The surface that this nanobody covers on its target, a DUF503 domain-containing protein from Bacteria division WOR-3, comprises one face of a helix, the β-strands beside it and a few loop residues. It presents a mixture of hydrophobic side chains, charged groups and backbone available for hydrogen bonding. All structures and binding effects described here are computational predictions, not experimental measurements.

The target sequence is: MSVGLLLLDCFVNQSRSLKDKRRIIKSMTERLRRNFNIAICEVEYQNQWQRARLAIVLVNTRWSMAQRTISRILGFFERDRRIELLNAETQKLY

The starting nanobody sequence is: EVQLVESGGGLVQPGGSLRLSCAASGFPPGDKYVIGWVRRAPGKGEELVARLHESTGDTSYADSVKGRFTISADISKNTAYLQMNSLRVEDTAVYYCARRLEVTSGDVIFRAYWGQGTLVTVSS

Predicted structure:
């Protein structure tokens, strides 16, 4: 069993308000939950309308399977024109 | 050691043009990068105005600059550019070049590297 943490720093590129940012982030996090077995939340920059730090936790049977899921999650972010990644860090927790 | 050096900022009248450059050194050869231009205006947060994926050539722009700004890169010279046309007073900001590794696997640790920033002032 492996547990992974993925930390992402993002710009929300077309946000014009905190309300816009929260709508975009909520849309993205809901899509991720539907497609992947994860827990996700915004952990920093809640009061900035163009920045977000997201934490994603996942479990899988092996680390190689967790890494595969992480790769697919990052692909989702790379394809979303509303969100731009600035930093990503993967940590194996267990 | 990796380094990003920005140039091309300055004072310009509304409607004018500027071209920003971002020269990269010390990055491993053979990797592909995502290049971005981020600006910070007085009293506002940071805004990503343009992004380029080296692997595909795909670009994206903030609505505020779409049709006026163009991001490009000369991969052989490790240099990215931001062509800024039809400049407005609202474009006044410090502009930062950002560069990060393009994601290709789930075993990832990267940080965006940032230049020193270059000031663009559009005055009328």
């Amino acid at each position: 069993m492996s547990v992974g943490l993925l930390l992402l720093d993002c710009f929300v590129n077309q946000s014009r308000s905190l309300k816009d940012k929260r709508r975009i982030i909520k849309s993205m996090t809901e899509r991720l939950r539907r497609n992947f077995n994860i827990a996700i939340c915004e952990v920093e920059y809640q009061n900035q309308w163009q920045r977000a730090r997201l934490a994603i936790v996942l479990v899988n049977t092996r680390w190689s399977m967790a890494q595969r899921t992480i790769s697919r999650i990052l692909g989702f972010f790379e394809r979303d024109r509303r969100i731009e990644l600035l930093n990503a860090e993967t940590q194996k927790l267990y | 050691e990796v380094q990003l050096v920005e140039s091309g900022g300055g004072l310009v009248q509304p409607g004018g043009s500027l071209r920003l450059s971002c020269a990269a050194s010390g990055f491993p050869p053979g990797d592909k990068y995502v290049i971005g231009w981020v600006r910070r205006a007085p009293g506002k947060g940071e805004e990503l105005v343009a992004r380029l994926h080296e692997s595909t050539g795909d670009t994206s722009y903030a609505d505020s600059v779409k049709g006026r700004f163009t991001i490009s890169a000369d991969i052989s010279k490790n240099t990215a550019y931001l062509q800024m046309n039809s400049l407005r007073v609202e474009d006044t900001a410090v502009y930062y070049c950002a560069r990060r590794l393009e994601v290709t696997s789930g075993d990832v640790i990267f940080r965006a590297y940032w230049g020193q920033g270059t000031l663009v002032t559009v005055s009328s």

Residues are numbered sequentially along each chain, without an antibody numbering scheme. Each round makes one substitution in the binder and compares the variant with the parent sequence, meaning the best design up to that point.

In the first round, T104E is compared with the parent sequence, and its predicted binding is judged equivalent. T104, in the binder's CDR3 loop, only grazes target S71, and the glutamate finds no steady partner. Binder V103 gains a contact with target E78, but without evident benefit, and the substitution is not kept.

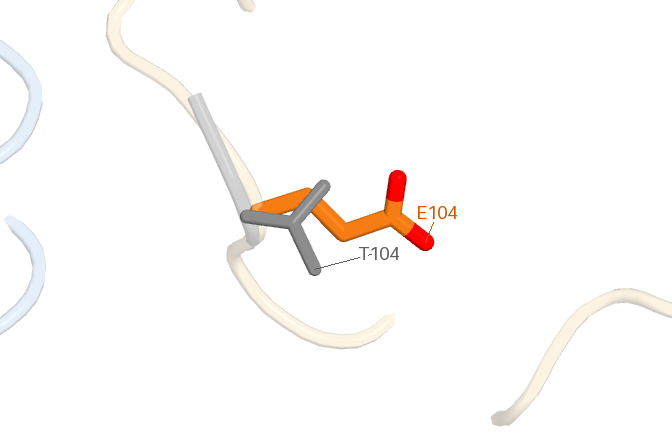
T104E is shown with the old side chain in gray and the new one in orange; target residues, blue in the close-ups, are too distant to be drawn here. Dashes in these pictures mark polar contacts in a single prediction; some don't hold up in repeat predictions, and the text doesn't count them.

The next round models the neighboring S105T, which appears to leave binding unaffected. Serine and threonine both brush target S71 and L74, so the extra methyl group seems to add little. Binder V103 again settles against target E78, and the parent sequence stands.

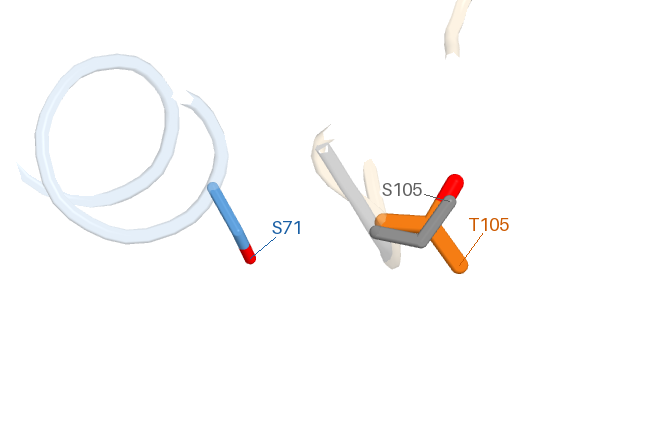
S105T is shown with target S71.

Benchmarked against the parent sequence, R100H ranks lower for predicted binding. This CDR3 arginine forms a salt bridge with target E78, lies against target L85 and hydrogen-bonds to its backbone, thereby linking helix and strand. With histidine, no reliable binding pose emerges. A shorter, mostly uncharged side chain probably cannot serve both partners, and arginine is retained.

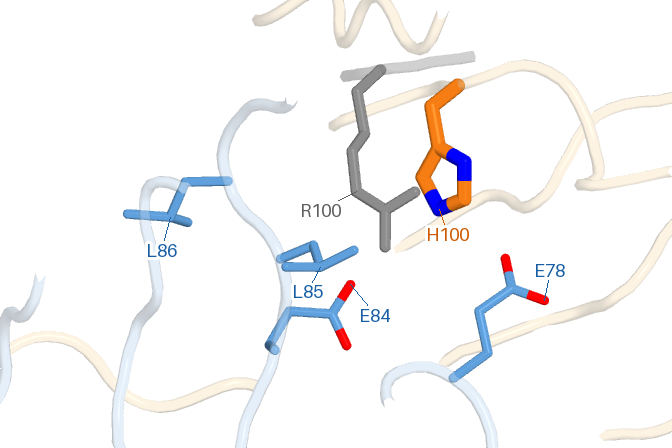
R100H is shown with target E78, E84, L85 and L86.

For R111G, further along CDR3, the prediction is a setback. The arginine rests on target N87, whereas the glycine variant cannot be placed with confidence. Loss of that contact may matter, as may the flexibility that glycine introduces between binder F110 and A112, both of which hydrogen-bond to the backbone of the target strand. R111 stays.

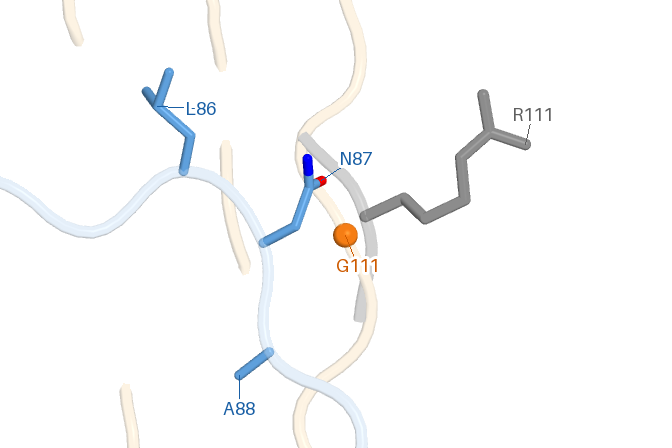
R111G, laid onto the earlier design's pose, is shown with target L86, N87 and A88.

The interface of R100G is expected to be worse than that of the parent sequence. Glycine has no side chain with which to reach target E78 or L85, and the binding geometry is again uncertain. Together with the histidine result, this suggests that the position needs the length and charge of arginine, which is kept.

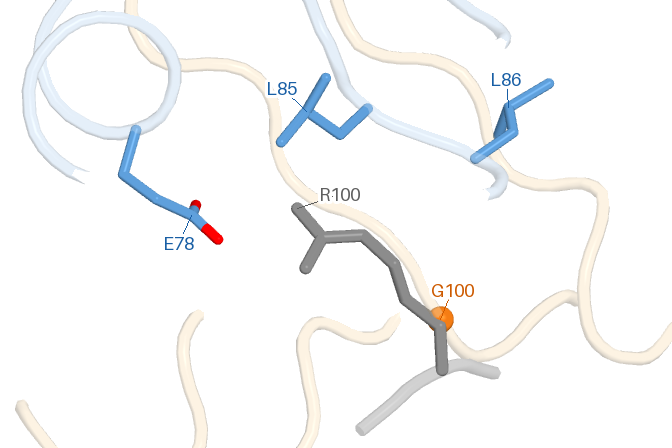
R100G, superposed on the earlier design's pose, is shown with target E78, L85 and L86.

When D107T is compared with the parent sequence, its predicted binding is judged far better. The CDR3 aspartate makes only glancing contact with target Q67, while the threonine hydrogen-bonds through its backbone to S71 on the target helix. The interface also shifts elsewhere. Binder L48 gains a backbone hydrogen bond to target Q50, binder D58 a salt bridge with target R81, and binder V103 a contact with target E78. Meanwhile, binder V108 loses its backbone pairing with target T90, and binder I109 its packing against target E89.

Because the new bond at position 107 involves the backbone, the side chain probably acts indirectly: a neutral, β-branched residue may favor a loop conformation that fits the helix. D107T enters the parent sequence.

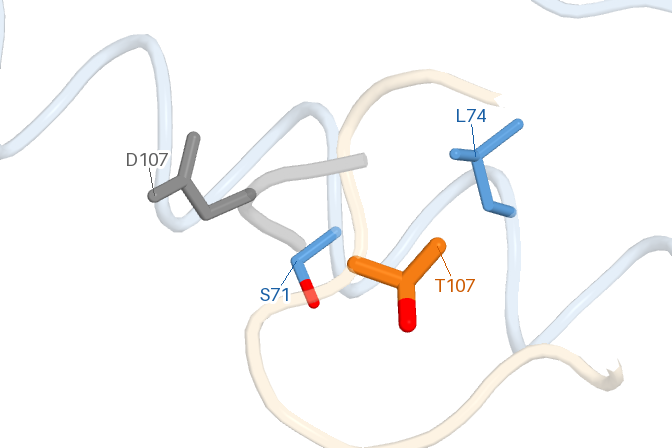
D107T is shown with target S71 and L74, the old binder being laid onto the new pose.

The following round models T59E in CDR2, and binding appears unchanged. Either residue only skims target R81. Glutamate could in principle pair with that arginine, but no salt bridge forms, and binder L48 loses its hydrogen bond to target Q50. The substitution is set aside.

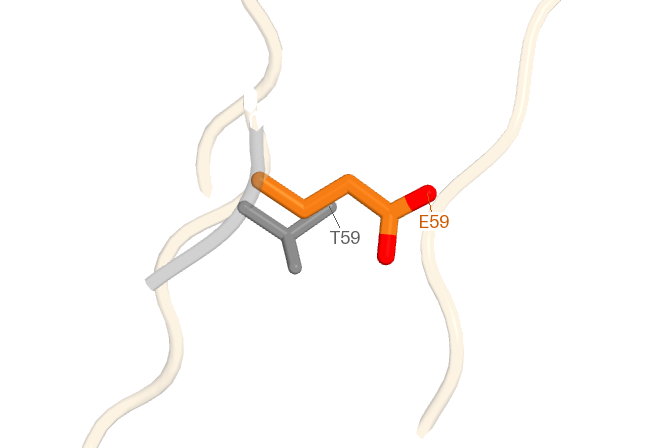
T59E is shown with no target residue near enough to be drawn.

Set against the parent sequence, F110Y ranks far lower for predicted binding. In CDR3, F110 nestles among target L74, L85, L86, N87 and A88 and pairs its backbone with that of A88. Tyrosine adds only a hydroxyl group, yet the variant has no dependable pose. The site plausibly lacks either room or a hydrogen-bonding partner for that group, and phenylalanine remains.

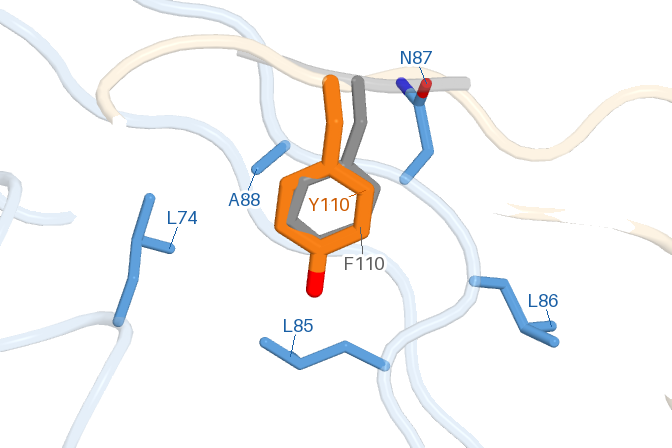
F110Y is shown with target L74, L85, L86, N87 and A88.

S105A amounts to a neutral change in the predictions. Alanine, like serine, lies at the fringe of target S71, which suggests that the serine hydroxyl contributes little. The parent sequence is unchanged.

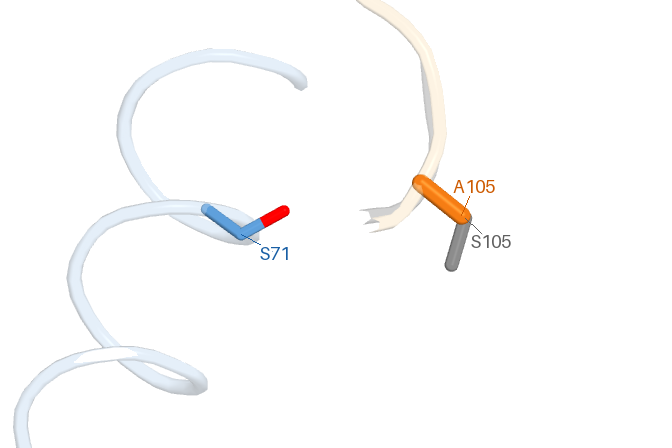
S105A is shown beside target S71.

With A112L, the computed interface is far worse than that of the parent sequence. Leucine preserves the contacts of this CDR3 alanine: backbone pairing and packing with target L86, and a backbone hydrogen bond to target N87. The local contacts therefore do not explain the result.

Further away, binder T107 gains backbone pairing with target T90, while binder V108 and I109 come to lie on target E89 and L74, respectively. The hydrogen bond from binder L48 to target Q50 disappears, as do the packing of binder H53 against target E78 and the salt bridge from binder D63 to target R16. The larger side chain may be accommodated only by reseating the loop and framework, and alanine is retained.

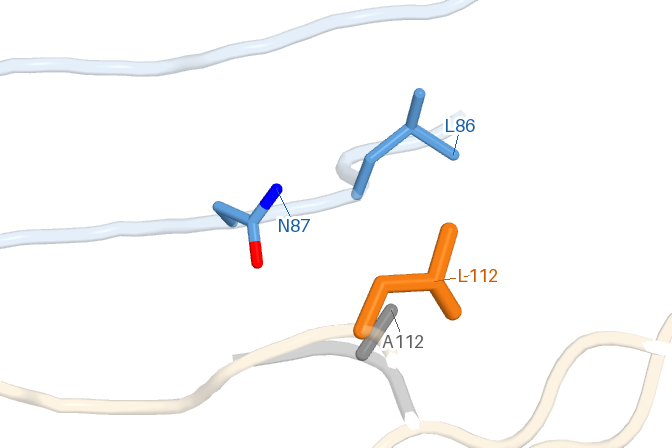
A112L is shown with target L86 and N87.

F110N is assessed next against the parent sequence, and its predicted binding is judged far worse. Asparagine keeps the backbone hydrogen bond with target A88 but gives up the ring's packing against target L74 and L85 through A88. A contact gained between binder R111 and target N87 does not compensate. Backbone pairing thus seems insufficient without a hydrophobic side chain, and the variant is dropped.

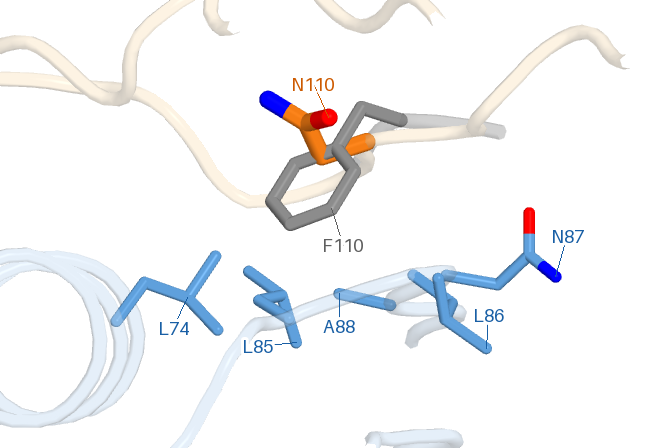
F110N is shown with target L74, L85, L86, N87 and A88.

The substitution modeled next is H53R in CDR2, and it appears to enhance binding. Histidine already lies against target E78; arginine maintains that contact and adds a salt bridge to the same residue. The gain is most simply attributed to placing a full positive charge beside an acidic group already within reach. H53R is carried forward with D107T.

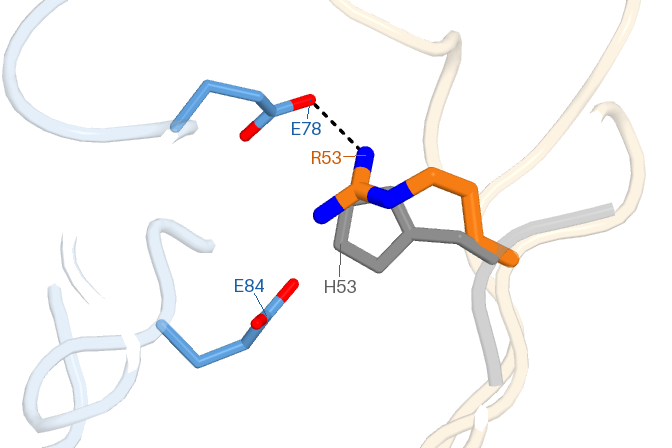
H53R is shown with target E78 and E84.

Benchmarked against this updated parent sequence, F110N again ranks lower for predicted binding. As before, the aromatic packing vanishes and the position keeps only its backbone bond to target A88. Binder E46 gains a backbone hydrogen bond to target Q48, and binder R100 a contact with target L86. One like-charge pairing replaces another, as binder E102 approaches target E78 and binder R51 parts from target R81. The ring seems to matter in both backgrounds, and F110 is kept.

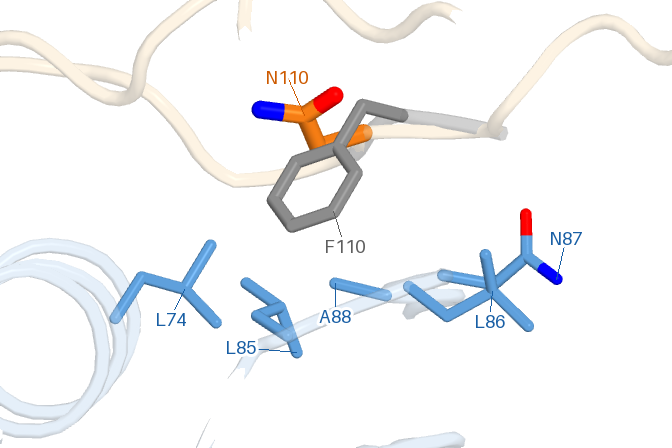
F110N in this round is shown with target L74, L85, L86, N87 and A88.

For I109S, the prediction is an improvement. The CDR3 isoleucine has only marginal contact with target L74, A88 and E89, whereas serine hydrogen-bonds to the backbone of target T90. A small polar residue with a defined partner probably suits this part of the strand better than a hydrophobic one with little to rest on. I109S joins the parent sequence.

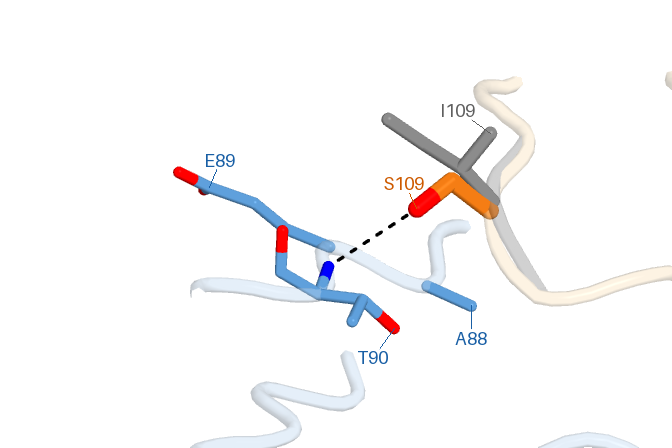
I109S is shown with target A88, E89 and T90.

The interface of the CDR2 variant R51Y is expected to be about equal to that of the parent sequence. Tyrosine still lies against target E84 but cannot reproduce the salt bridge made by binder R51. Binder R53 now pairs with E84, which may offset the loss. With no net gain, the substitution is not adopted.

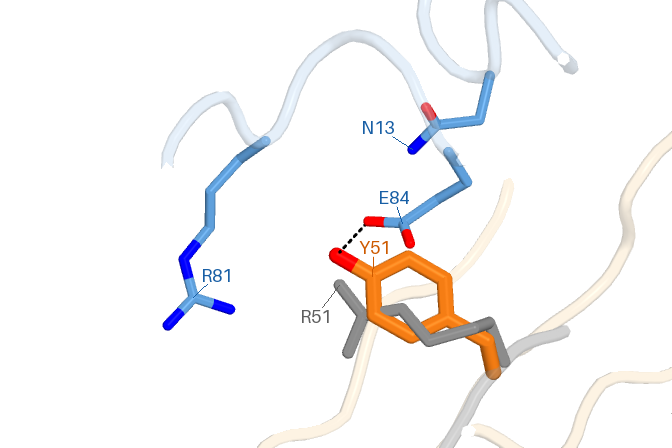
Binder R51Y is shown with target N13, R81 and E84.

On comparison with the parent sequence, V108T is judged equivalent in predicted binding. At this CDR3 position, both residues sit against target Q67 and I70 and make a backbone hydrogen bond to target T90, presumably because their branched shapes are so similar. Binder E47 gains a contact with target W49 to no clear effect, and valine stays.

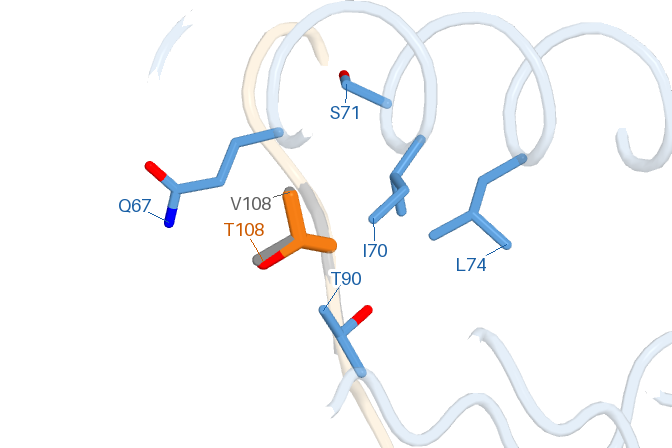
V108T is shown with target Q67, I70, S71, L74 and T90.

Modeling T107Y indicates that it impairs binding. The backbone hydrogen bond to target S71 is lost, and the tyrosine merely brushes target S71 and L74. Binder V108 gains packing against target S71 and T90, while target L74 gains contact with binder F110 and loses it with binder V103. As both aspartate and tyrosine rank below threonine, removing the charge is apparently not enough, and compact shape may also count. T107 is retained.

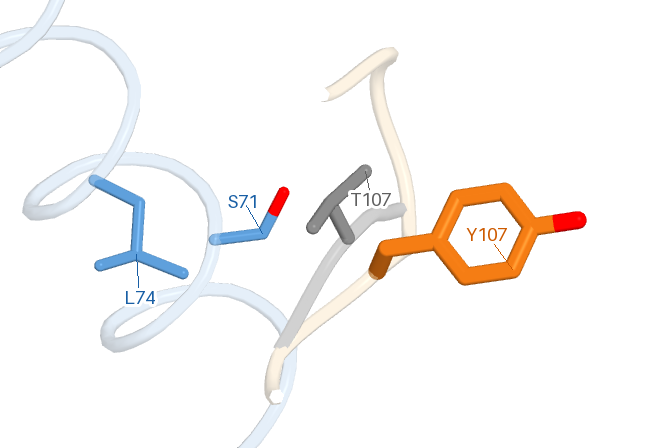
T107Y is shown with target S71 and L74.

Set against the parent sequence, S105Y ranks about equally for predicted binding. Even this large ring only grazes target S71, and the substitution is not kept. The similar results for serine, threonine, alanine and tyrosine suggest that this side chain lies largely outside the interface.

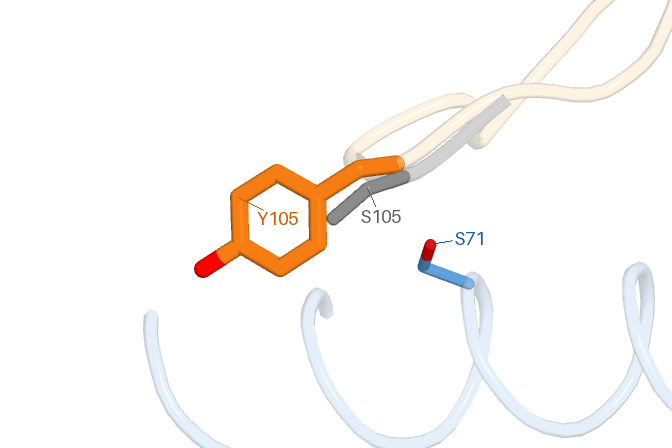
S105Y is shown with target S71.

The best design overall is H53R/D107T/I109S. It ranks far above the starting nanobody in predicted binding, and its interface is modeled with confidence.

Its sequence is: EVQLVESGGGLVQPGGSLRLSCAASGFPPGDKYVIGWVRRAPGKGEELVARLRESTGDTSYADSVKGRFTISADISKNTAYLQMNSLRVEDTAVYYCARRLEVTSGTVSFRAYWGQGTLVTVSS

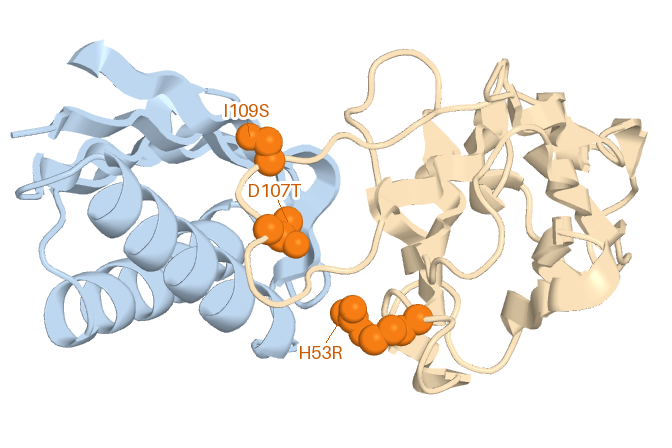
The whole final complex is shown with the target in pale blue, the binder in pale orange and the side chains that differ from the start as orange spheres.

Taken together, the predictions favor a binder whose CDR3 pairs with the target strand around L86 and A88 while also reaching the helix. Along the strand, they prefer a small hydrogen-bonding serine at binder position 109, the nonpolar ring of phenylalanine at 110, arginine over glycine at 111 and a small alanine at 112. On the helix side, they favor a compact, neutral threonine at binder position 107, near target S71, and arginines at binder positions 53 and 100 to pair with target E78. Framework contacts complete the modeled interface, including binder V38, E46 and L48 on target F11 and binder W114 on target L86, although no round tests them.

Binder positions 51, 59, 104, 105 and 108 tolerate the substitutions tried, without predicted gain. The changes to avoid, by these predictions, are shortening R100 and removing its charge, introducing polarity at F110, placing glycine at 111, adding bulk at 112, and putting an acidic or large aromatic residue at 107.